The target was TsaE, a tRNA threonylcarbamoyladenosine biosynthesis protein from a Myxococcales bacterium: MIGDYTTDSPEATESLACSFADSLSPGSVVALIGELGAGKTCFVRGLARGLDIPESVPVTSPTFAVMNSYLMGRVPLHHFDLYRLSDYDELEAVGFRDFVGGDGIAVVEWADRIQDAMPNEHWQVVITDGLEDNQRVITIGRN

The starting design was a 75-residue minibinder: MKTLARQAIFIAKNKEEAKKLIEEYIKYNPDALEKAIGITDGFYEKLKDYMTVKYKYNPELDIVVARADFYVDAQ

Predicted structure:
């Protein structure tokens, strides 16, 4: 699903992410890039739906945590936010490598905070504001 | 029988700060955690039966890493 997409609502963003989940397999890593409030958590919620995580399970930002993992779908979904980490040594200490490239899907916010955090090959999802309210431009790429 | 449903990982300067982060995490989104682990009555009283926490001290970095595991009934 490499390409540029325009969505006009949070529901459309979730549906796009739900479809994108079909391109992912165990061990896939996604860098999720966007400004605060751009719809990153909405995108993760769509991924969770595409991985068959029950609708009754809320997907939330990791706020005080480094990671939230959701384990009730067809594969684990590991949602990282690296903002609170200082360097690569702390990234290693939280066990990031055990989750990245493992049995699940890793979605990583603020990946550029730590040089070399991401594997050489990974998915990149960039969410930016569109011209209208609730419009987003979502760019899906491979690195 | 209980099934592991959700995990969260924390980093802190020491165990006391890790406990505070976990408390804020729980307090910040109580409805979300209640739904995630399937408890609607007596959430805070029952949480000890559905959440475990492991702490690991890292002497080289002088930090604590904590993992909170959240379970649901398998029934």
């Amino acid at each position: 699903m490499i390409g540029d997409y325009t969505t006009d609502s949070p529901e459309a963003t979730e549906s796009l992410a739900c479809s994108f989940a079909d391109s992912l397999s165990p061990g896939s890593v996604v860098a999720l890039i966007g400004e605060l409030g751009a719809g990153k958590t909405c995108f993760v919620r769509g991924l969770a739906r595409g991985l068959d995580i029950p609708e009754s399970v809320p997907v939330t930002s990791p706020t005080f945590a480094v990671m939230n993992s959701y384990l009730m779908g067809r594969v684990p979904l590991h949602h990282f936010d690296l903002y609170r980490l200082s360097d690569y040594d702390e990234l290693e200490a939280v066990g990031f490598r055990d989750f990245v490239g493992g049995d699940g899907i890793a979605v990583v916010e603020w990946a550029d905070r730590i040089q070399d955090a991401m594997p050489n090959e990974h998915w990149q999802v960039v969410i930016t504001d569109g011209l209208e309210d609730n419009q987003r431009v979502i760019t899906i790429g491979r690195n | 029988m209980k099934t592991l449903a959700r995990q969260a990982i924390f980093i802190a300067k020491n165990k006391e700060e890790a406990k505070k982060l976990i408390e804020e995490y729980i307090k910040y989104n109580p409805d979300a955690l209640e739904k995630a682990i399937g408890i609607t009555d007596g959430f805070y009283e029952k949480l000890k039966d559905y959440m475990t926490v492991k702490y690991k001290y890292n002497p080289e970095l002088d930090i604590v890493v904590a993992r909170a595991d959240f379970y649901v009934d398998a029934q």

The site centred on an exposed target strand, V66 to Y70. The binder's first strand paired with it through backbone hydrogen bonds extending to target L71. On one side, the binder's first helix covered the target loop carrying P58, T60 and F64. On the other, the binder met a helical patch containing target D89, E90, A93 and V94.

All structures and effects described here were computed, not measured. Each variant was compared with the template, the best design up to that point.

## Variant 1: R67E

It would seem that R67E left predicted affinity where it was. Neither residue at this position on the binder's third strand made steady contact with the target, which probably explains why a charge reversal mattered so little. The starting design remained the template.

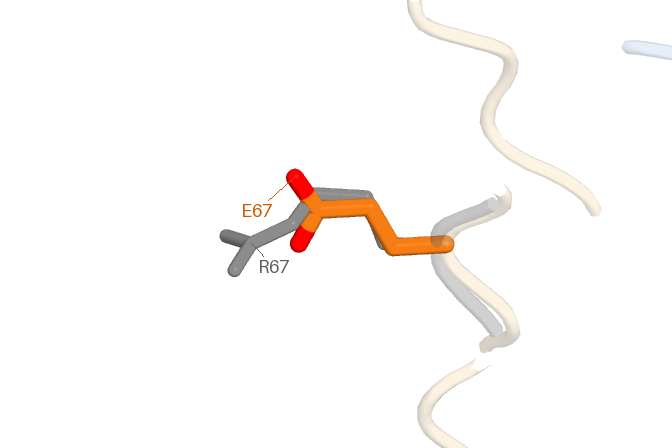
R67E, with no target residue close enough to draw; close-ups show old side chains in gray, new ones in orange and target residues in blue. Here and below, any dashes link polar atoms that lie close in one sampled model; the text counts only contacts that most of the models share.

## Variant 2: Q7E+N29M+L61Y

Think of Q7E+N29M+L61Y as neutral for predicted binding. Binder E7 lost the packing against target L71 but kept the hydrogen bond to S69, a backbone bond that needs no particular side chain. Binder M29 gave up a marginal contact with target T60, and Y61 lay against target D89 and A93 instead of D89 and E90. The template stayed.

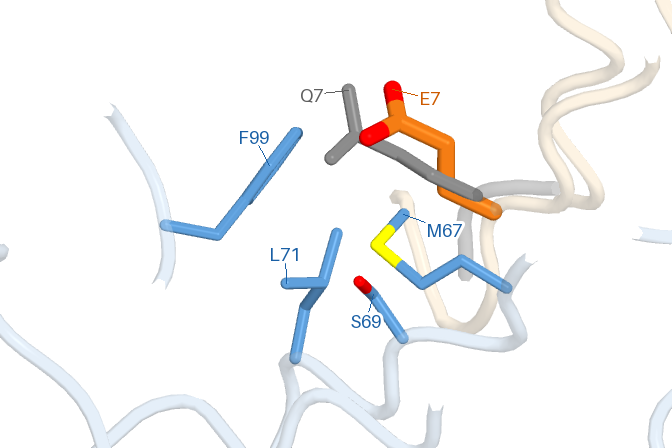
Q7E beside target M67, S69, L71 and F99.

## Variant 3: A5I+A32G+K35L

Following A5I+A32G+K35L, modelled binding was essentially unaltered. Like the alanine before it, binder I5 bonded to the backbone of target L71 and packed against M72. Both changes in the binder helix removed contacts with target P58, suggesting that those contacts were modest or their loss was offset. None of the changes was kept.

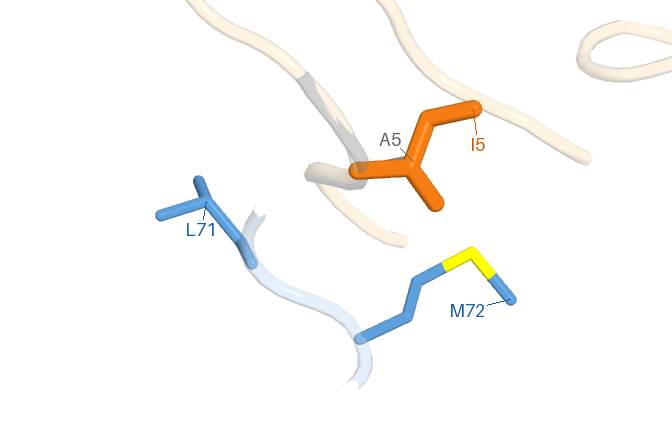
A5I beside target L71 and M72.

## Variant 4: L61R

It would seem that L61R left computed affinity about the same. The binder's loop leucine had rested against target D89 and E90, whereas arginine formed salt bridges with both and with D87. Exposed ion pairs must compete with water, which may be why the complementary charge brought no clear gain. The template kept its leucine.

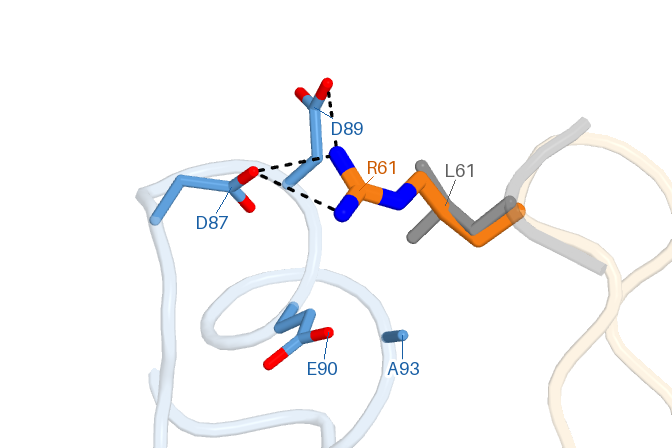
L61R beside target D87, D89, E90 and A93.

## Variant 5: A36M

Think of A36M as an upgrade to predicted binding. Alanine on the binder helix had only grazed target P58, but methionine packed against both V57 and P58. Its long, flexible, nonpolar side chain probably covered hydrophobic surface that alanine could not reach. Elsewhere, binder K35 lost its contact with target P58, and binder L21 met target F64, as it also had in several neutral variants. This design became the template.

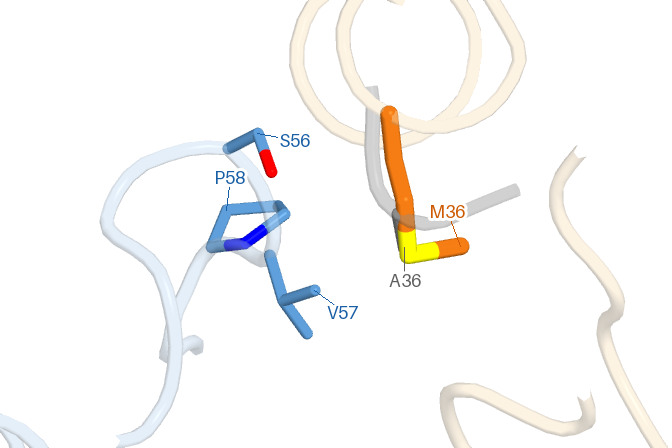
A36M beside target S56, V57 and P58.

## Variant 6: Q7R

Following Q7R, predicted binding was much as before. The binder side chain switched its packing from target L71 to M67, while the backbone bond to S69 held. One contact apparently substituted for another, and the template retained Q7.

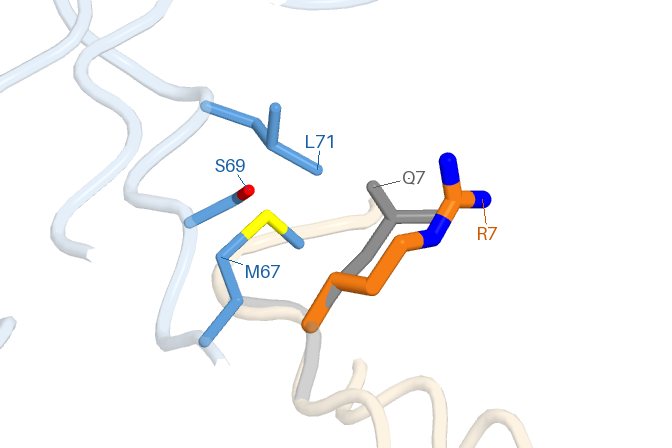
Q7R beside target M67, S69 and L71.

## Variant 7: E24I+Y28F+M36K

It would seem that E24I+Y28F+M36K left predicted affinity lower. Binder I24 still packed on target F64, but F28 lacked the tyrosine's contacts with target T63 and F64, and K36 lacked the methionine's with V57 and P58. Lysine's charged tip is a poor match for a nonpolar patch, although the decline could not be assigned to any one change. The A36M template stood.

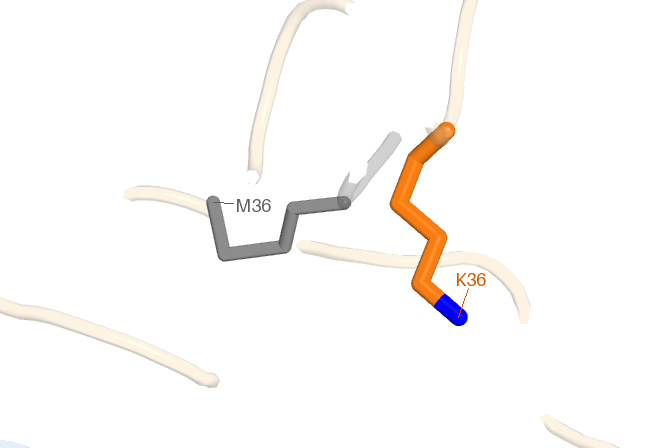
M36K, with the old binder laid onto the new pose and no target residue close enough to draw.

## Variant 8: T3I+Q7R+T40K

Think of T3I+Q7R+T40K as making no real difference to modelled binding. Binder positions 3 and 40 had no steady target contact before or after, and R7 again traded target L71 for M67. The result matched Q7R alone, and the template was unchanged.

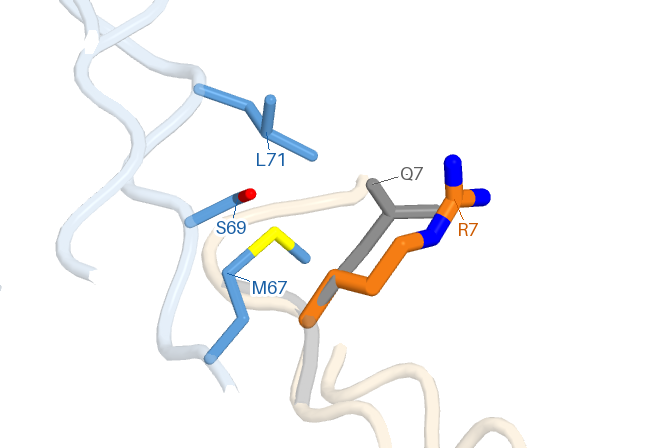
Q7R beside target M67, S69 and L71.

## Variant 9: L21R+Y28Q+L61V

Following L21R+Y28Q+L61V, computed binding stayed about level. Binder R21 gave up leucine's packing on target F64 and sat near the like charge of target R84. Binder Q28 preserved the contacts with target T63 and F64, so these did not require an aromatic ring. The shorter V61 touched target D89 but not E90, and binder I11 lost target E90 and V94. The contacts did not explain why these losses were tolerated. No change was adopted.

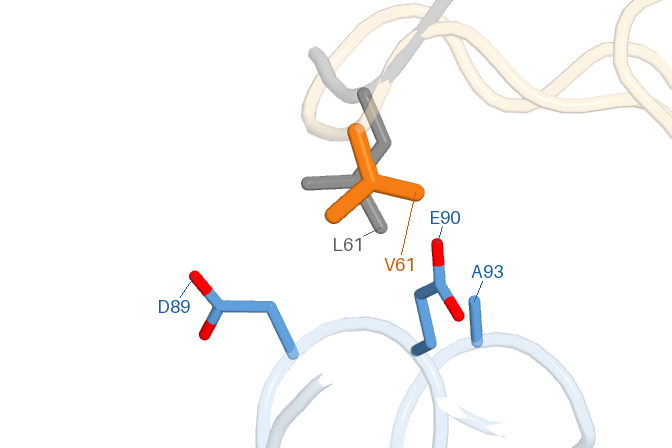
L61V beside target D89, E90 and A93.

## Variant 10: A8E+L21F+E24P

It would seem that A8E+L21F+E24P lowered the expected affinity. Binder position 8 remained in only marginal contact, and F21 packed on target F64 as leucine had. Binder P24, however, lost F64, while neighbouring Y25 lost its packing on target A65 and its hydrogen bond to N68. Proline cannot donate a backbone hydrogen bond and may have distorted the helix, though it was not tested alone. The variant was discarded.

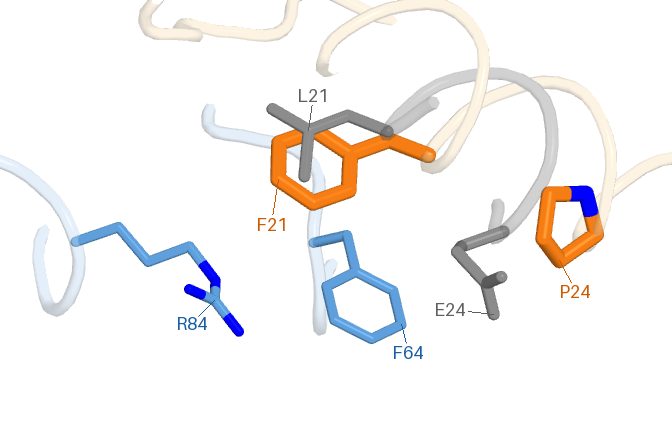
L21F and E24P beside target F64 and R84.

## Variant 11: T3I+I9L+P30K

Think of T3I+I9L+P30K as an improvement in predicted binding. Binder L9 kept the backbone bonds to target V66 and M67 and the packing on M67 and F99, but no longer reached V94. Binder positions 3 and 30 made no steady target contact with either their old or new residues.

Binder N29, however, gained a hydrogen bond to target T60. Removing the adjacent proline may have let the helix settle against that loop, but P30K was never isolated. All three changes joined A36M in the new template.

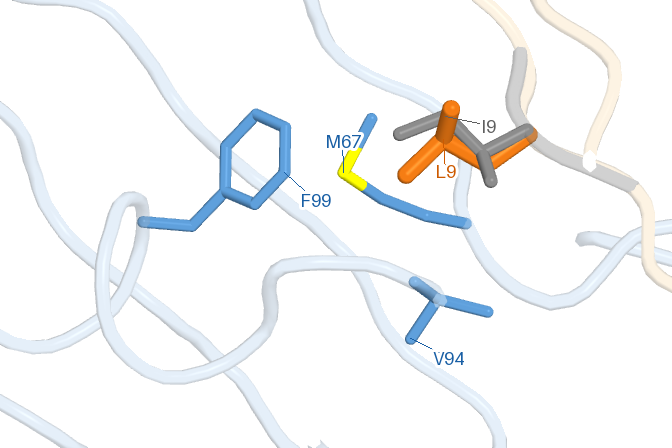
I9L beside target M67, V94 and F99.

## Variant 12: I63L

Following I63L, modelled binding was effectively unchanged. Isoleucine on the binder's third strand had only brushed target E90 and A93. Leucine packed on E90, but binder L61 lost that same contact, so the two probably just exchanged roles. The template kept I63.

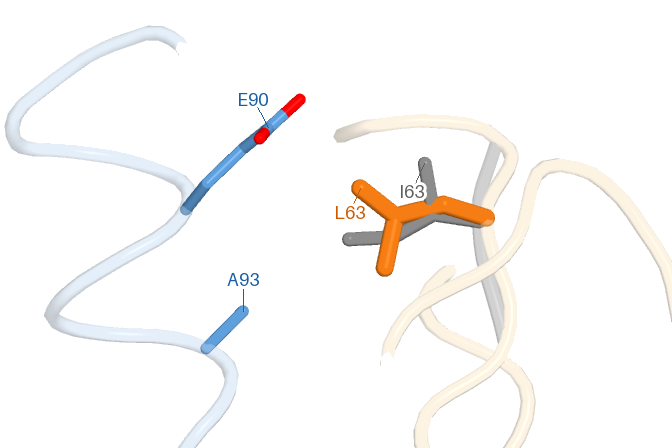
I63L beside target E90 and A93.

## Variant 13: L4A+I63L+V65I

It would seem that L4A+I63L+V65I left predicted affinity where it was. Shortening binder L4 reduced its packing on target L71 to a light touch. Binder L63 again took over target E90 from L61, and I65 covered target A93 and V94 just as valine had. The extra carbon at position 65 found no new partner, and the template stayed.

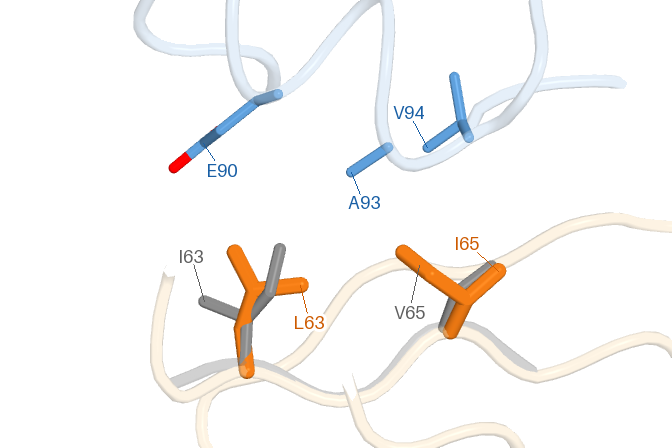
V65I and I63L beside target E90, A93 and V94.

## Variant 14: Q7R+L9I+V53I

Think of Q7R+L9I+V53I as neutral for computed binding. Binder R7 again favored target M67 over L71, and position 53 stayed out of steady contact. Restoring binder I9 recovered the packing on target V94 without a net benefit. The template was retained.

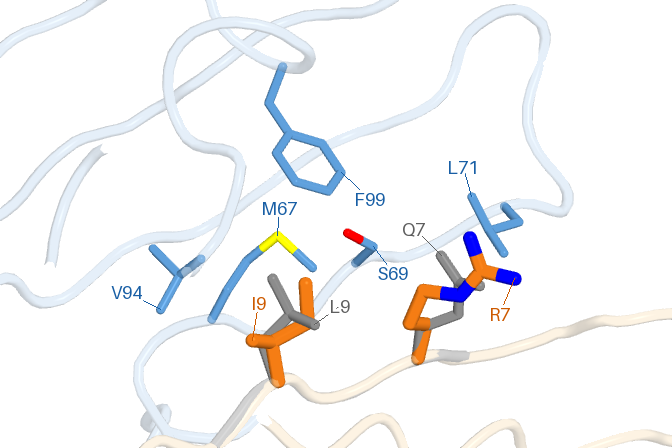
L9I and Q7R beside target M67, S69, L71, V94 and F99.

## Variant 15: L9I+E34Q+G42N

Following L9I+E34Q+G42N, predicted binding held steady. Binder I9 again added target V94 to its contacts, while positions 34 and 42 had no steady partners before or after. This second neutral return to isoleucine suggested that I9L had not driven the gain in variant 11. The template kept L9.

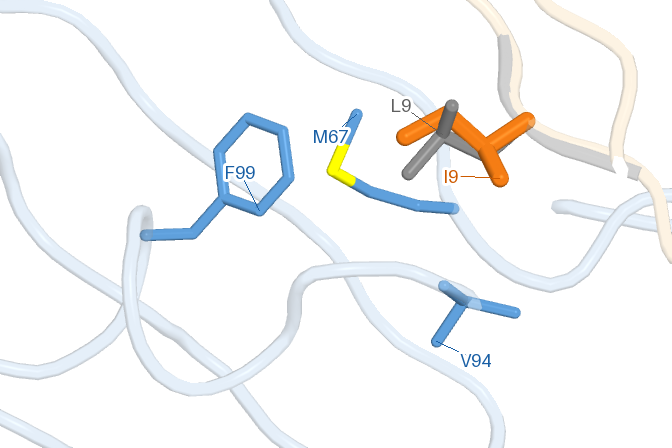
L9I beside target M67, V94 and F99.

## Variant 16: L21Y

It would seem that L21Y left expected affinity about the same. Binder L21 had packed on target F64, whereas tyrosine lay against target R84. Aromatic rings often sit well against arginine, and this contact may have compensated for the lost one. The change was not carried forward.

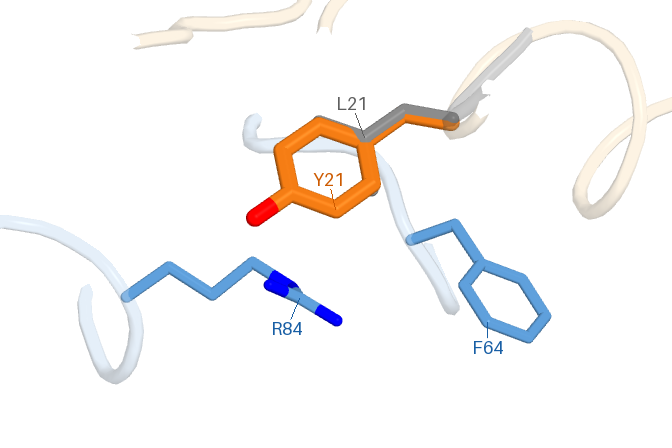
L21Y beside target F64 and R84.

## The resulting design

The best design came from variant 11 and carried T3I+I9L+P30K+A36M. It was predicted, with a confidently modelled interface, to bind far better than the starting design.

Its sequence was: MKILARQALFIAKNKEEAKKLIEEYIKYNKDALEKMIGITDGFYEKLKDYMTVKYKYNPELDIVVARADFYVDAQ

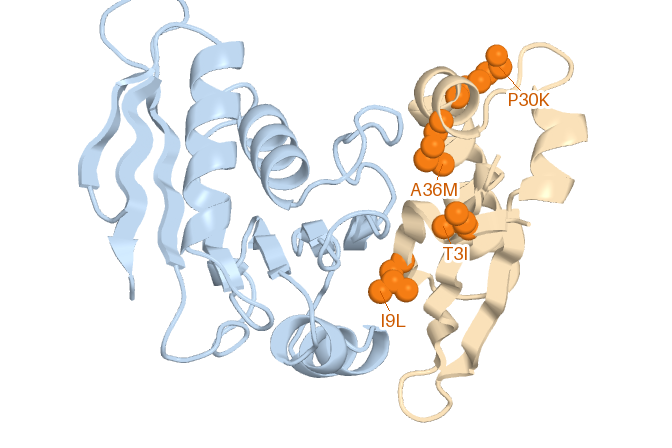
The final complex, with the target in pale blue, the binder in pale orange and side chains that differ from the start as orange spheres.

## What the predictions favored

The interface rested on backbone pairing from binder positions 5, 7 and 9 to target L71, S69, M67 and V66. Side chains at 5 and 7 could vary, while leucine or isoleucine at 9 suited target M67 and F99. Nonpolar binder residues also covered target F64 and A65 (F10), V66 and L85 (I11), and A93 and V94 (V65).

The gains coincided with new contacts along the target loop from V57 to T60. The predictions favored a long nonpolar side chain at binder 36 against target V57 and P58, and a helix without proline at 30, with N29 hydrogen bonded to target T60. They also favored keeping binder 24, 25 and 28 against target T63 to A65 and N68, with tyrosine at 25 and either tyrosine or glutamine at 28.

The combinations to avoid were those that pulled these helix contacts away: one included proline at 24, the other phenylalanine at 28 and lysine at 36. Salt bridges from binder 61 to the target's acidic patch offered no clear predicted advantage.